# Changing a minibinder against an IclR family regulator

The target is an IclR family transcriptional regulator from Pseudorhizobium, possibly a single domain of it. Its site spans a helical face, neighboring strands and a loop. All structures and binding effects described here come from computation, and none has been measured.

Target sequence: MPIDYCLDPHQPVKATPPGSVYAEQFDLMRECDRMLVRLAEETRETAQMCLLEGNKYTVAMMREGLRPFRISASIGELVSIPWTASGRLLLAHLSDQEILDFIPAEDFVLPNGERLDPREFTAQVRKASQDGYFTFNSVVENFTHCFAAPIHRADGVCIATLCLVAPREDGLRNLDGYLASLTRASREISEKLGFHNSSGAANSSFQG

Starting minibinder, 65 residues: PKFKLTEEEREAVEEIIRAAYLAYDDSLSFVYKNVPDKELRKALQKAAYPLLRKAIEILEGILEG

Here is the predicted structure of the unmutated complex.
């Protein structure tokens, strides 16, 4: 991942140590790509790996499910962070005020013209961080339901998300199963990066 | 199995895979930083991403034999 002008406009050096930048990003992209294949196979829905680019959101990689492609977000688009499920996860390491300073004020205007209260957005960030996922009906493509789960570096910072995009009714019908597949995939990647989620940690040894 | 790789040959394939992902990540960042035209950015990513997909498919196939 590029070091200074693409990843983290207000903390670019802190996010990636100079001596290991390319090795860490290579592992992340490869592991995410493998998980996108698995997710698309398990759910039959479009799976995406998503990042921040400047103060916007972008889809970096995707694997298409069996659905018509017209419901998938396009690679190469820069999207306002509040419009996305991933936006509730990618900024969790920032304070509420830092989030509000990071996101342009106009980006809280949704595609339908309504304005999302920035304090409601930050409350959603706090809850999504506690839940370990976020899901909503897309405000960009109103026929779809979006699911996001965080990929954490060892220090707990969410550096990317895995996402599923499904037709609204199918997404709601399969909510628990899709969330289980998605959060398992993101946790596996996070664990390979050295992250250990403390919730339930006392019981994790049962798996062997 | 298509190839019987030595340890050094396997490492060589792994390095090419790492380079392919790195090149894609770098190109994504470069395009977003330096290409202000939204339609051109979209077109460039639409060209670049299938190249990554094809390269990885071939290289992973070589590792599996």
């Amino acid at each position: 991942m590029p070091i200074d002008y693409c990843l983290d406009p207000h903390q670019p050096v802190k996010a990636t140590p100079p001596g290991s930048v390319y090795a860490e990003q290579f592992d992340l992209m490869r592991e995410c790509d493998r998980m996108l294949v698995r997710l698309a196979e398990e759910t039959r829905e479009t799976a995406q790996m998503c990042l921040l680019e400047g103060n916007k959101y972008t889809v970096a990689m995707m694997r298409e499910g069996l659905r018509p492609f017209r419901i998938s977000a396009s690679i190469g688009e820069l999207v306002s962070i509040p419009w996305t499920a991933s936006g509730r996860l990618l900024l969790a390491h920032l304070s509420d005020q830092e989030i509000l300073d990071f996101i342009p004020a106009e980006d809280f205007v949704l595609p339908n013209g309504e304005r999302l209260d920035p304090r409601e957005f930050t409350a959603q960030v706090r809850k999504a961080s506690q839940d370990g996922y976020f899901t909503f009906n897309s405000v960009v493509e109103n026929f779809t339901h979006c699911f996001a789960a965080p990929i954490h570096r060892a220090d707990g910072v969410c550096i990317a998300t895995l996402c599923l995009v499904a037709p609204r009714e199918d997404g709601l019908r399969n909510l628990d199963g899709y969330l289980a597949s998605l959060t398992r995939a993101s946790r596996e990647i996070s664990e390979k990066l050295g992250f250990h989620n403390s919730s339930g940690a006392a019981n994790s040894s049962f798996q062997g | 199995p298509k190839f019987k790789l030595t340890e050094e040959e396997r490492e060589a394939v792994e390095e090419i895979i790492r380079a392919a992902y790195l090149a894609y990540d770098d190109s994504l960042s470069f395009v977003y930083k330096n290409v202000p035209d939204k339609e051109l950015r979209k077109a460039l990513q639409k060209a670049a991403y299938p190249l990554l997909r094809k390269a990885i498919e071939i290289l992973e196939g070589i590792l599996e034999g």

The target's helical face presents aromatic Y22 and F26 beside charged R30 and D33. Its strands contribute E53, T58 and A60 through R63, and its loop adds I75 through L78. The binder meets these with two helices, using positions 14 to 32 of the first and 42 to 60 of the second. Below, target residues are labeled as such, and all others are the binder's.

1. R18K+K33E changes the first helix of the starting design, where R18 rests against target F26 and K33 grazes target E53. Predicted binding is stronger, and both changes are kept. K18 still meets target F26, E33 has no lasting contact, and E60 gains a salt bridge to target R34. That bridge may help, though neither change can be credited alone.

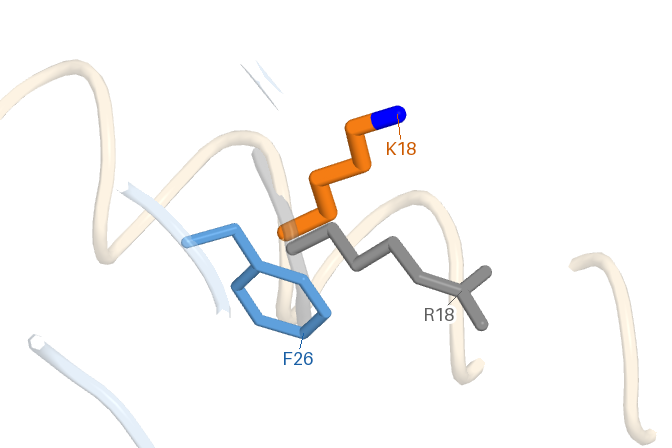
R18K beside target F26, with the old side chain gray, the new one orange and target residues blue. Dashes in these pictures mark polar contacts in a single prediction; the text follows the consensus of the predictions, so the two can differ.

2. K42M+R53N+E60Q removes three charges from the second helix. K42 lies against target G76 and E77, R53 forms a salt bridge with target D33 near target R63, and E60 pairs with target R30 and R34. Predicted binding is much weaker than for the best design so far. No reliable bound arrangement emerges, plausibly because neutral side chains cannot replace those salt bridges.

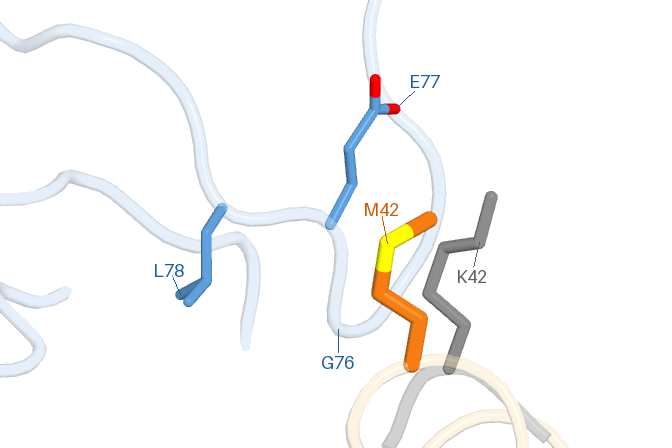
K42M with target G76, E77 and L78.

3. L22F+Y32F+R53K alters the leucine touching target Y22, Q25 and F26, the tyrosine against target E53, G54 and L78, and the arginine paired with target D33. The result is far weaker predicted binding. The binder cannot be placed with confidence, so the cause is unclear. Even conservative changes alter shape and hydrogen bonding.

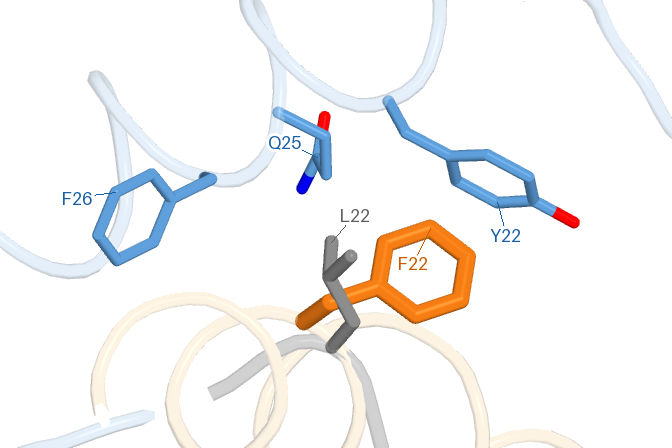
L22F overlaid on the earlier complex, with target Y22, Q25 and F26.

4. D25P+E60Y replaces D25, which hydrogen bonds to target Q25 and touches target M29, and E60, the partner of target R30 and R34. Predicted binding weakens sharply, and the binder's placement is uncertain. Proline may distort the first helix, while tyrosine lacks the charge that suits the target's arginines.

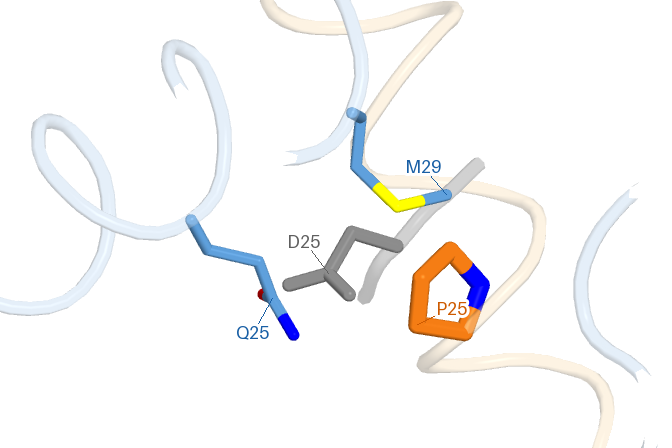
D25P with target Q25 and M29.

5. D25S+L63I shortens the side chain facing target Q25 and M29 and changes a second-helix leucine that only brushes target R30. This variant has much weaker predicted binding. Neither new residue holds a contact, and the binder shifts, separating I17 from target F26 and E60 from target R30 and R34. D25 may help set the binder's position, although its effect is not isolated.

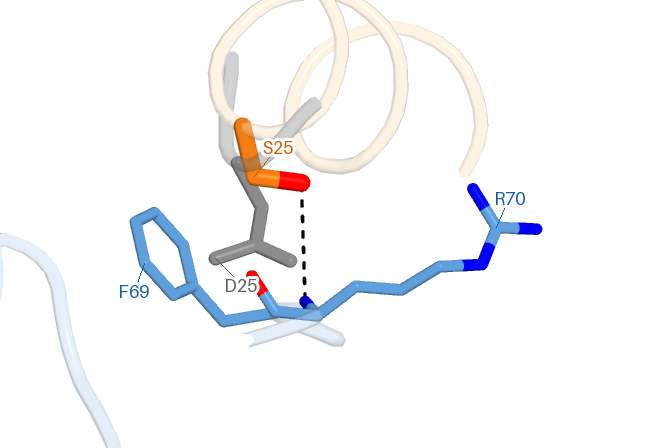
D25S with target F69 and R70, the old binder overlaid on the new placement.

6. Y49H+R53E changes neighboring turns of the second helix. Y49 sits against target M61 and I75 and hydrogen bonds to the backbone of target M62, while R53 pairs with target D33. Predicted binding is far weaker. There is no dependable complex to inspect, but glutamate could repel target D33, and histidine offers less hydrophobic surface than tyrosine.

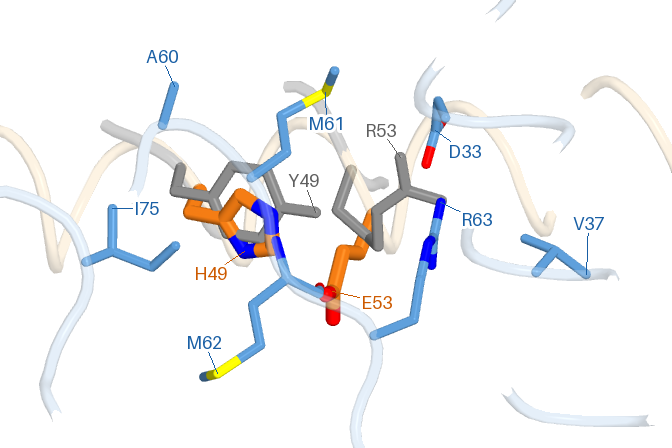
Y49H+R53E with target residues including D33, M61, M62, R63 and I75.

7. I17D+L52M+E60Q changes I17, nestled against target F26 and R30, L52, which skims target M61, and E60, paired with target R30 and R34. Binding is predicted to be much weaker. D17 and Q60 make only glancing contacts, M52 makes no steady one, and E14 loses its salt bridge to target R30. Losing both hydrophobic packing and charge pairing probably loosens this end of the interface.

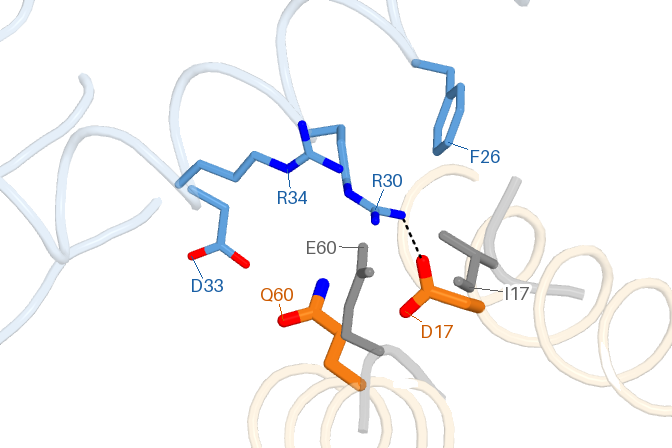
I17D+E60Q with target F26, R30, D33 and R34.

8. Y32R+Y49H replaces two tyrosines, the first against target E53, G54 and L78, the second against target M61, M62 and I75. Predicted binding is weaker. R32 pairs with target E53 and hydrogen bonds to the backbone of target G76, while H49 bonds to target D33 and the backbone of target M62. However, the binder shifts, and D25 and K42 lose their packing against target Q25 and E77, respectively. The new bonds may not repay what is lost.

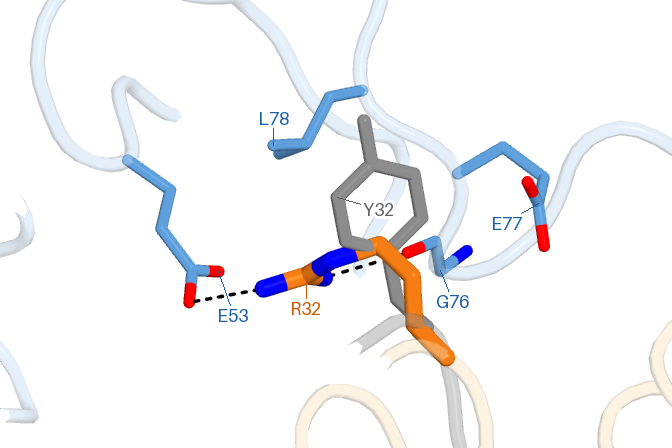
Y32R with target E53, G76, E77 and L78, the old binder overlaid on the new placement.

9. L28R+Y32F changes adjacent turns of the first helix, where L28 touches target A60 and Y32 meets target E53, G54 and L78. Predicted binding strengthens, making this the best design so far. R28 keeps the contact with target A60 and adds a salt bridge to target E53, while F32 lies against target E53, T58, G76 and L78. The pair probably works by supplying a positive charge while retaining an aromatic ring.

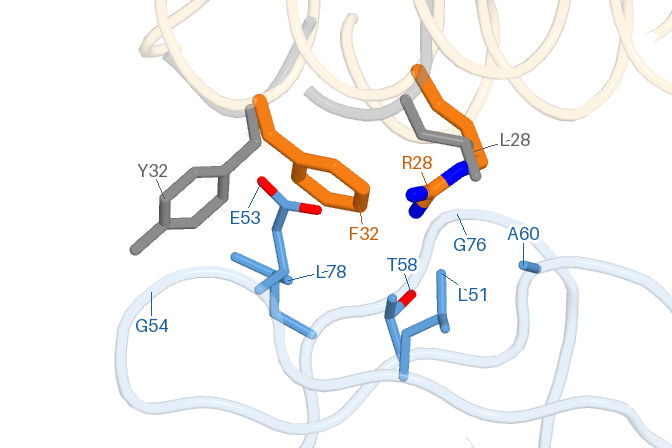
L28R+Y32F with target residues including E53, T58, A60, G76 and L78.

10. Y24F+I56R alters Y24, which touches target M29 and hydrogen bonds to the backbone of target A60, and I56, which scarcely reaches target D33. Against the new best design, predicted binding is much weaker. No trustworthy placement is found. The missing hydroxyl may matter, as may a long, charged side chain at position 56.

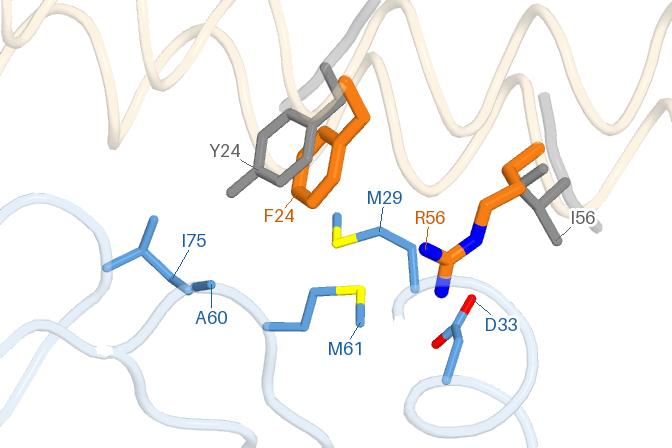
Y24F+I56R overlaid on the earlier complex, with target M29, D33, A60, M61 and I75.

11. Y24N+R53K changes the same tyrosine, next to target M29 and A60, along with the arginine that pairs with target D33 and leans on target R63. Predicted binding is far weaker, and the bound arrangement is unresolved. Asparagine may be too short to reach the target backbone, and lysine keeps arginine's charge without its broad, flat end.

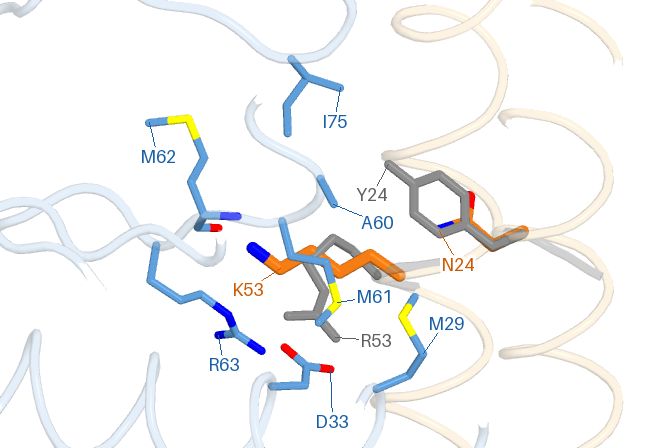
Y24N+R53K overlaid on the earlier complex, with target residues including M29, D33, A60 and R63.

12. K42R+L52R puts arginines in place of K42, salt-bridged to target E77, and L52, in light contact with target M61. Much weaker predicted binding follows. R42 preserves its bridge, R52 finds no steady partner, and R53 loses its bridge to target D33. A new positive charge beside R53 might disturb this stretch of helix, but the lost bridge need not explain the whole drop.

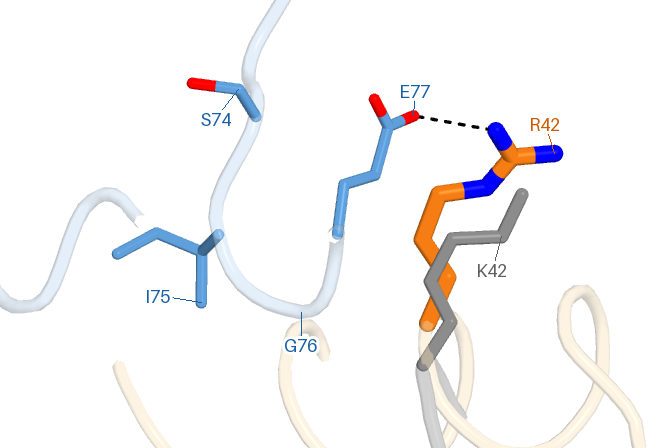
K42R with target S74, I75, G76 and E77.

13. Y21W+Q45K changes Y21, which sits among target F26, M29, R30 and D33 and hydrogen bonds to the last, and Q45, which rests on target G76. Predicted binding weakens greatly, with no convincing placement of the binder. Tryptophan is bulkier and lacks the hydroxyl, so it may fit poorly, though K45 could also contribute.

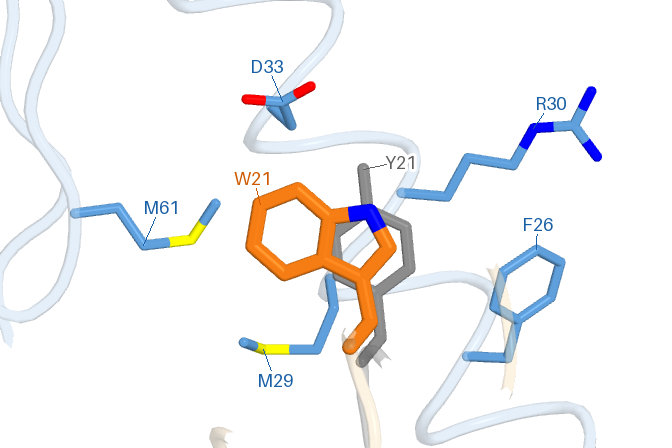
Y21W with target F26, M29, R30, D33 and M61.

14. A23G+Q45L+E60D changes A23, which has no regular target contact, Q45 against target G76, and E60, bridged to target R30 and R34. Predicted binding is stronger, and all three changes carry forward. G23 still has no steady contact, L45 stays against target G76, and D60 pairs only with target R30. Leucine may suit the loop surface better, but the contacts do not explain the gain.

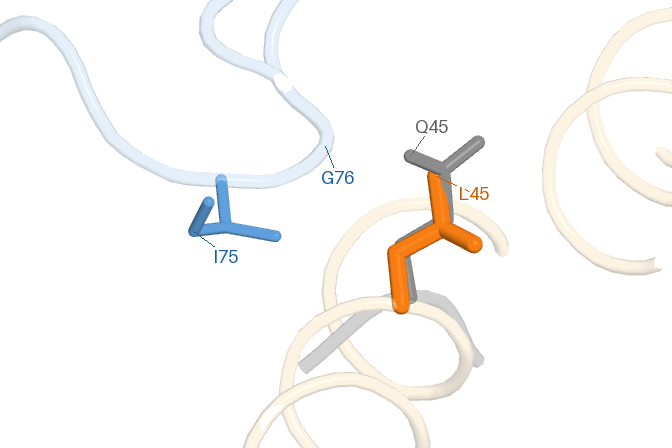
Q45L with target I75 and G76.

15. K18E+F32R reverses the charge beside target F26 and replaces the ring lying on target E53, T58 and L78. Compared with the best design so far, predicted binding is much weaker. E18 still touches target F26, while R32 forms a salt bridge with target E53 but leaves target T58 and L78. As in variant 8, a charge pair seems a poor trade for the ring, though E18 may share the cost.

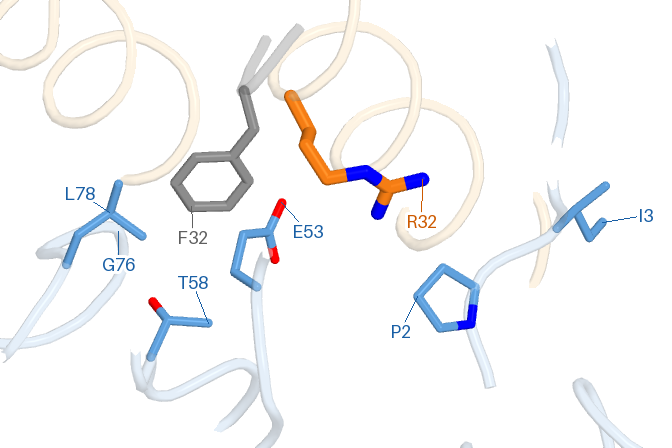
F32R with target residues including E53, T58, G76 and L78.

16. L22Y+R53S changes L22, against target Y22, Q25 and F26, and R53, which now lies along target R63 without bridging to target D33. Binding is predicted to be far weaker. The new tyrosine keeps only target Y22, and S53 hardly reaches target R63. Reduced packing at either position could be responsible, even though serine removes a meeting of like charges.

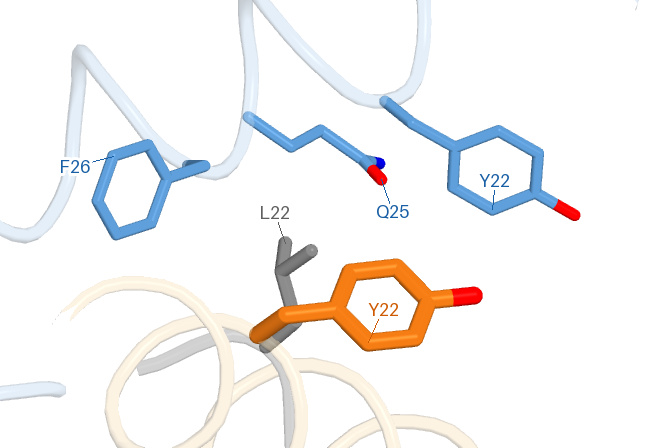
L22Y with target Y22, Q25 and F26.

17. D25W+Y49Q replaces the aspartate bonded to target Q25 and the tyrosine contacting target M61, M62 and I75. Predicted binding is much weaker. W25 spreads over target Q25, M29 and L51 without the hydrogen bond, and Q49 retains the tyrosine's contacts. R41 and R53 gain hydrogen bonds to the target backbone, while L45 leaves target G76. These contacts give no clear explanation, though glutamine may fill the space less well than a ring.

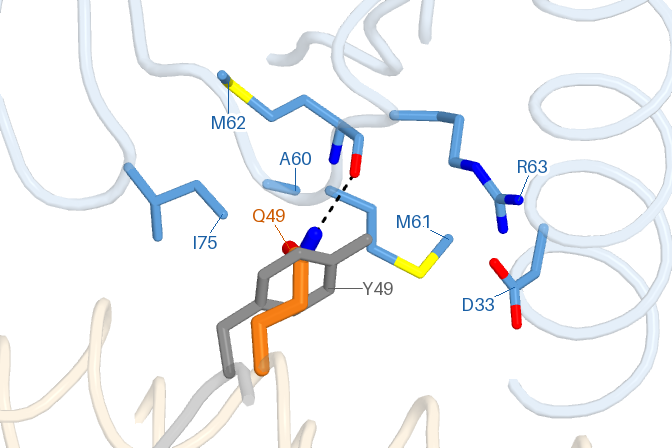
Y49Q with target residues including M61, M62 and I75.

18. E14S+D25T+F32Y alters E14, paired with target R30, D25, bonded to target Q25, and F32, against target E53, T58 and L78. Predicted binding is weaker. Y32 hydrogen bonds to target T58 and Y21 to target R30, but S14 and I17 both lose target R30, and T25 only brushes target Q25 and M29. The losses on the helical face probably outweigh the added bonds.

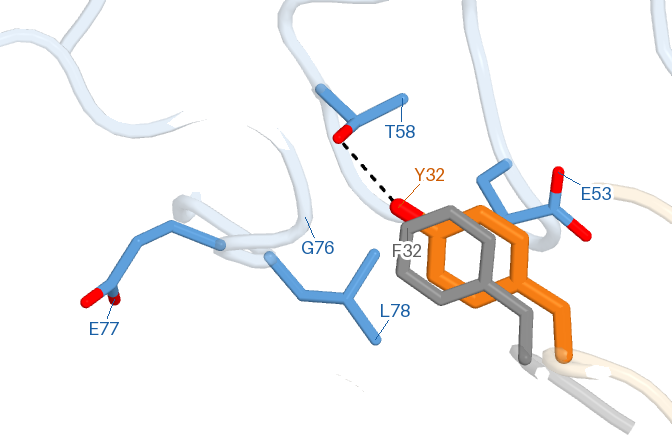
F32Y with target E53, T58, G76, E77 and L78.

The best design overall is variant 14, which carries R18K+A23G+L28R+Y32F+K33E+Q45L+E60D. Its predicted binding is much stronger than that of the starting design, and its interface is modelled with confidence.

Final sequence: PKFKLTEEEREAVEEIIKAAYLGYDDSRSFVFENVPDKELRKALLKAAYPLLRKAIEILDGILEG

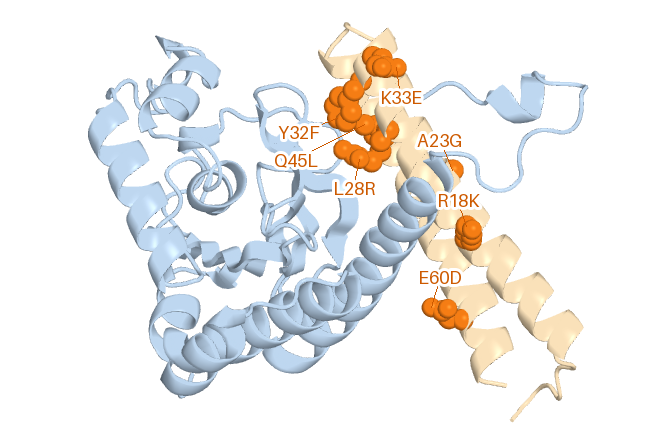
The final complex, with the target pale blue, the binder pale orange and side chains that differ from the start as orange spheres.

On the target's helical face, the predictions favor hydrophobic packing flanked by acidic side chains. I17, K18, Y21 and L22 gather around target F26, while E14 and an acid at position 60 pair with target R30. They also favor tyrosines that both pack and hydrogen bond: Y21 to target D33, Y24 to the backbone of target A60, and Y49 to the backbone of target M62. Toward the strands and loop, the preferred combination is arginine at 28 for target E53, phenylalanine at 32 for target T58 and L78, leucine at 45 for target G76, and lysine at 42 for target E77.

The predictions argue against replacing D25, R53 or those three tyrosines, neutralizing position 60, or placing an aromatic ring at 22, an acid at 17 or arginine at 32. Every variant combines changes, so each of these preferences is an inference. Overall, the predictions favor adding charge pairs where the existing packing can be kept.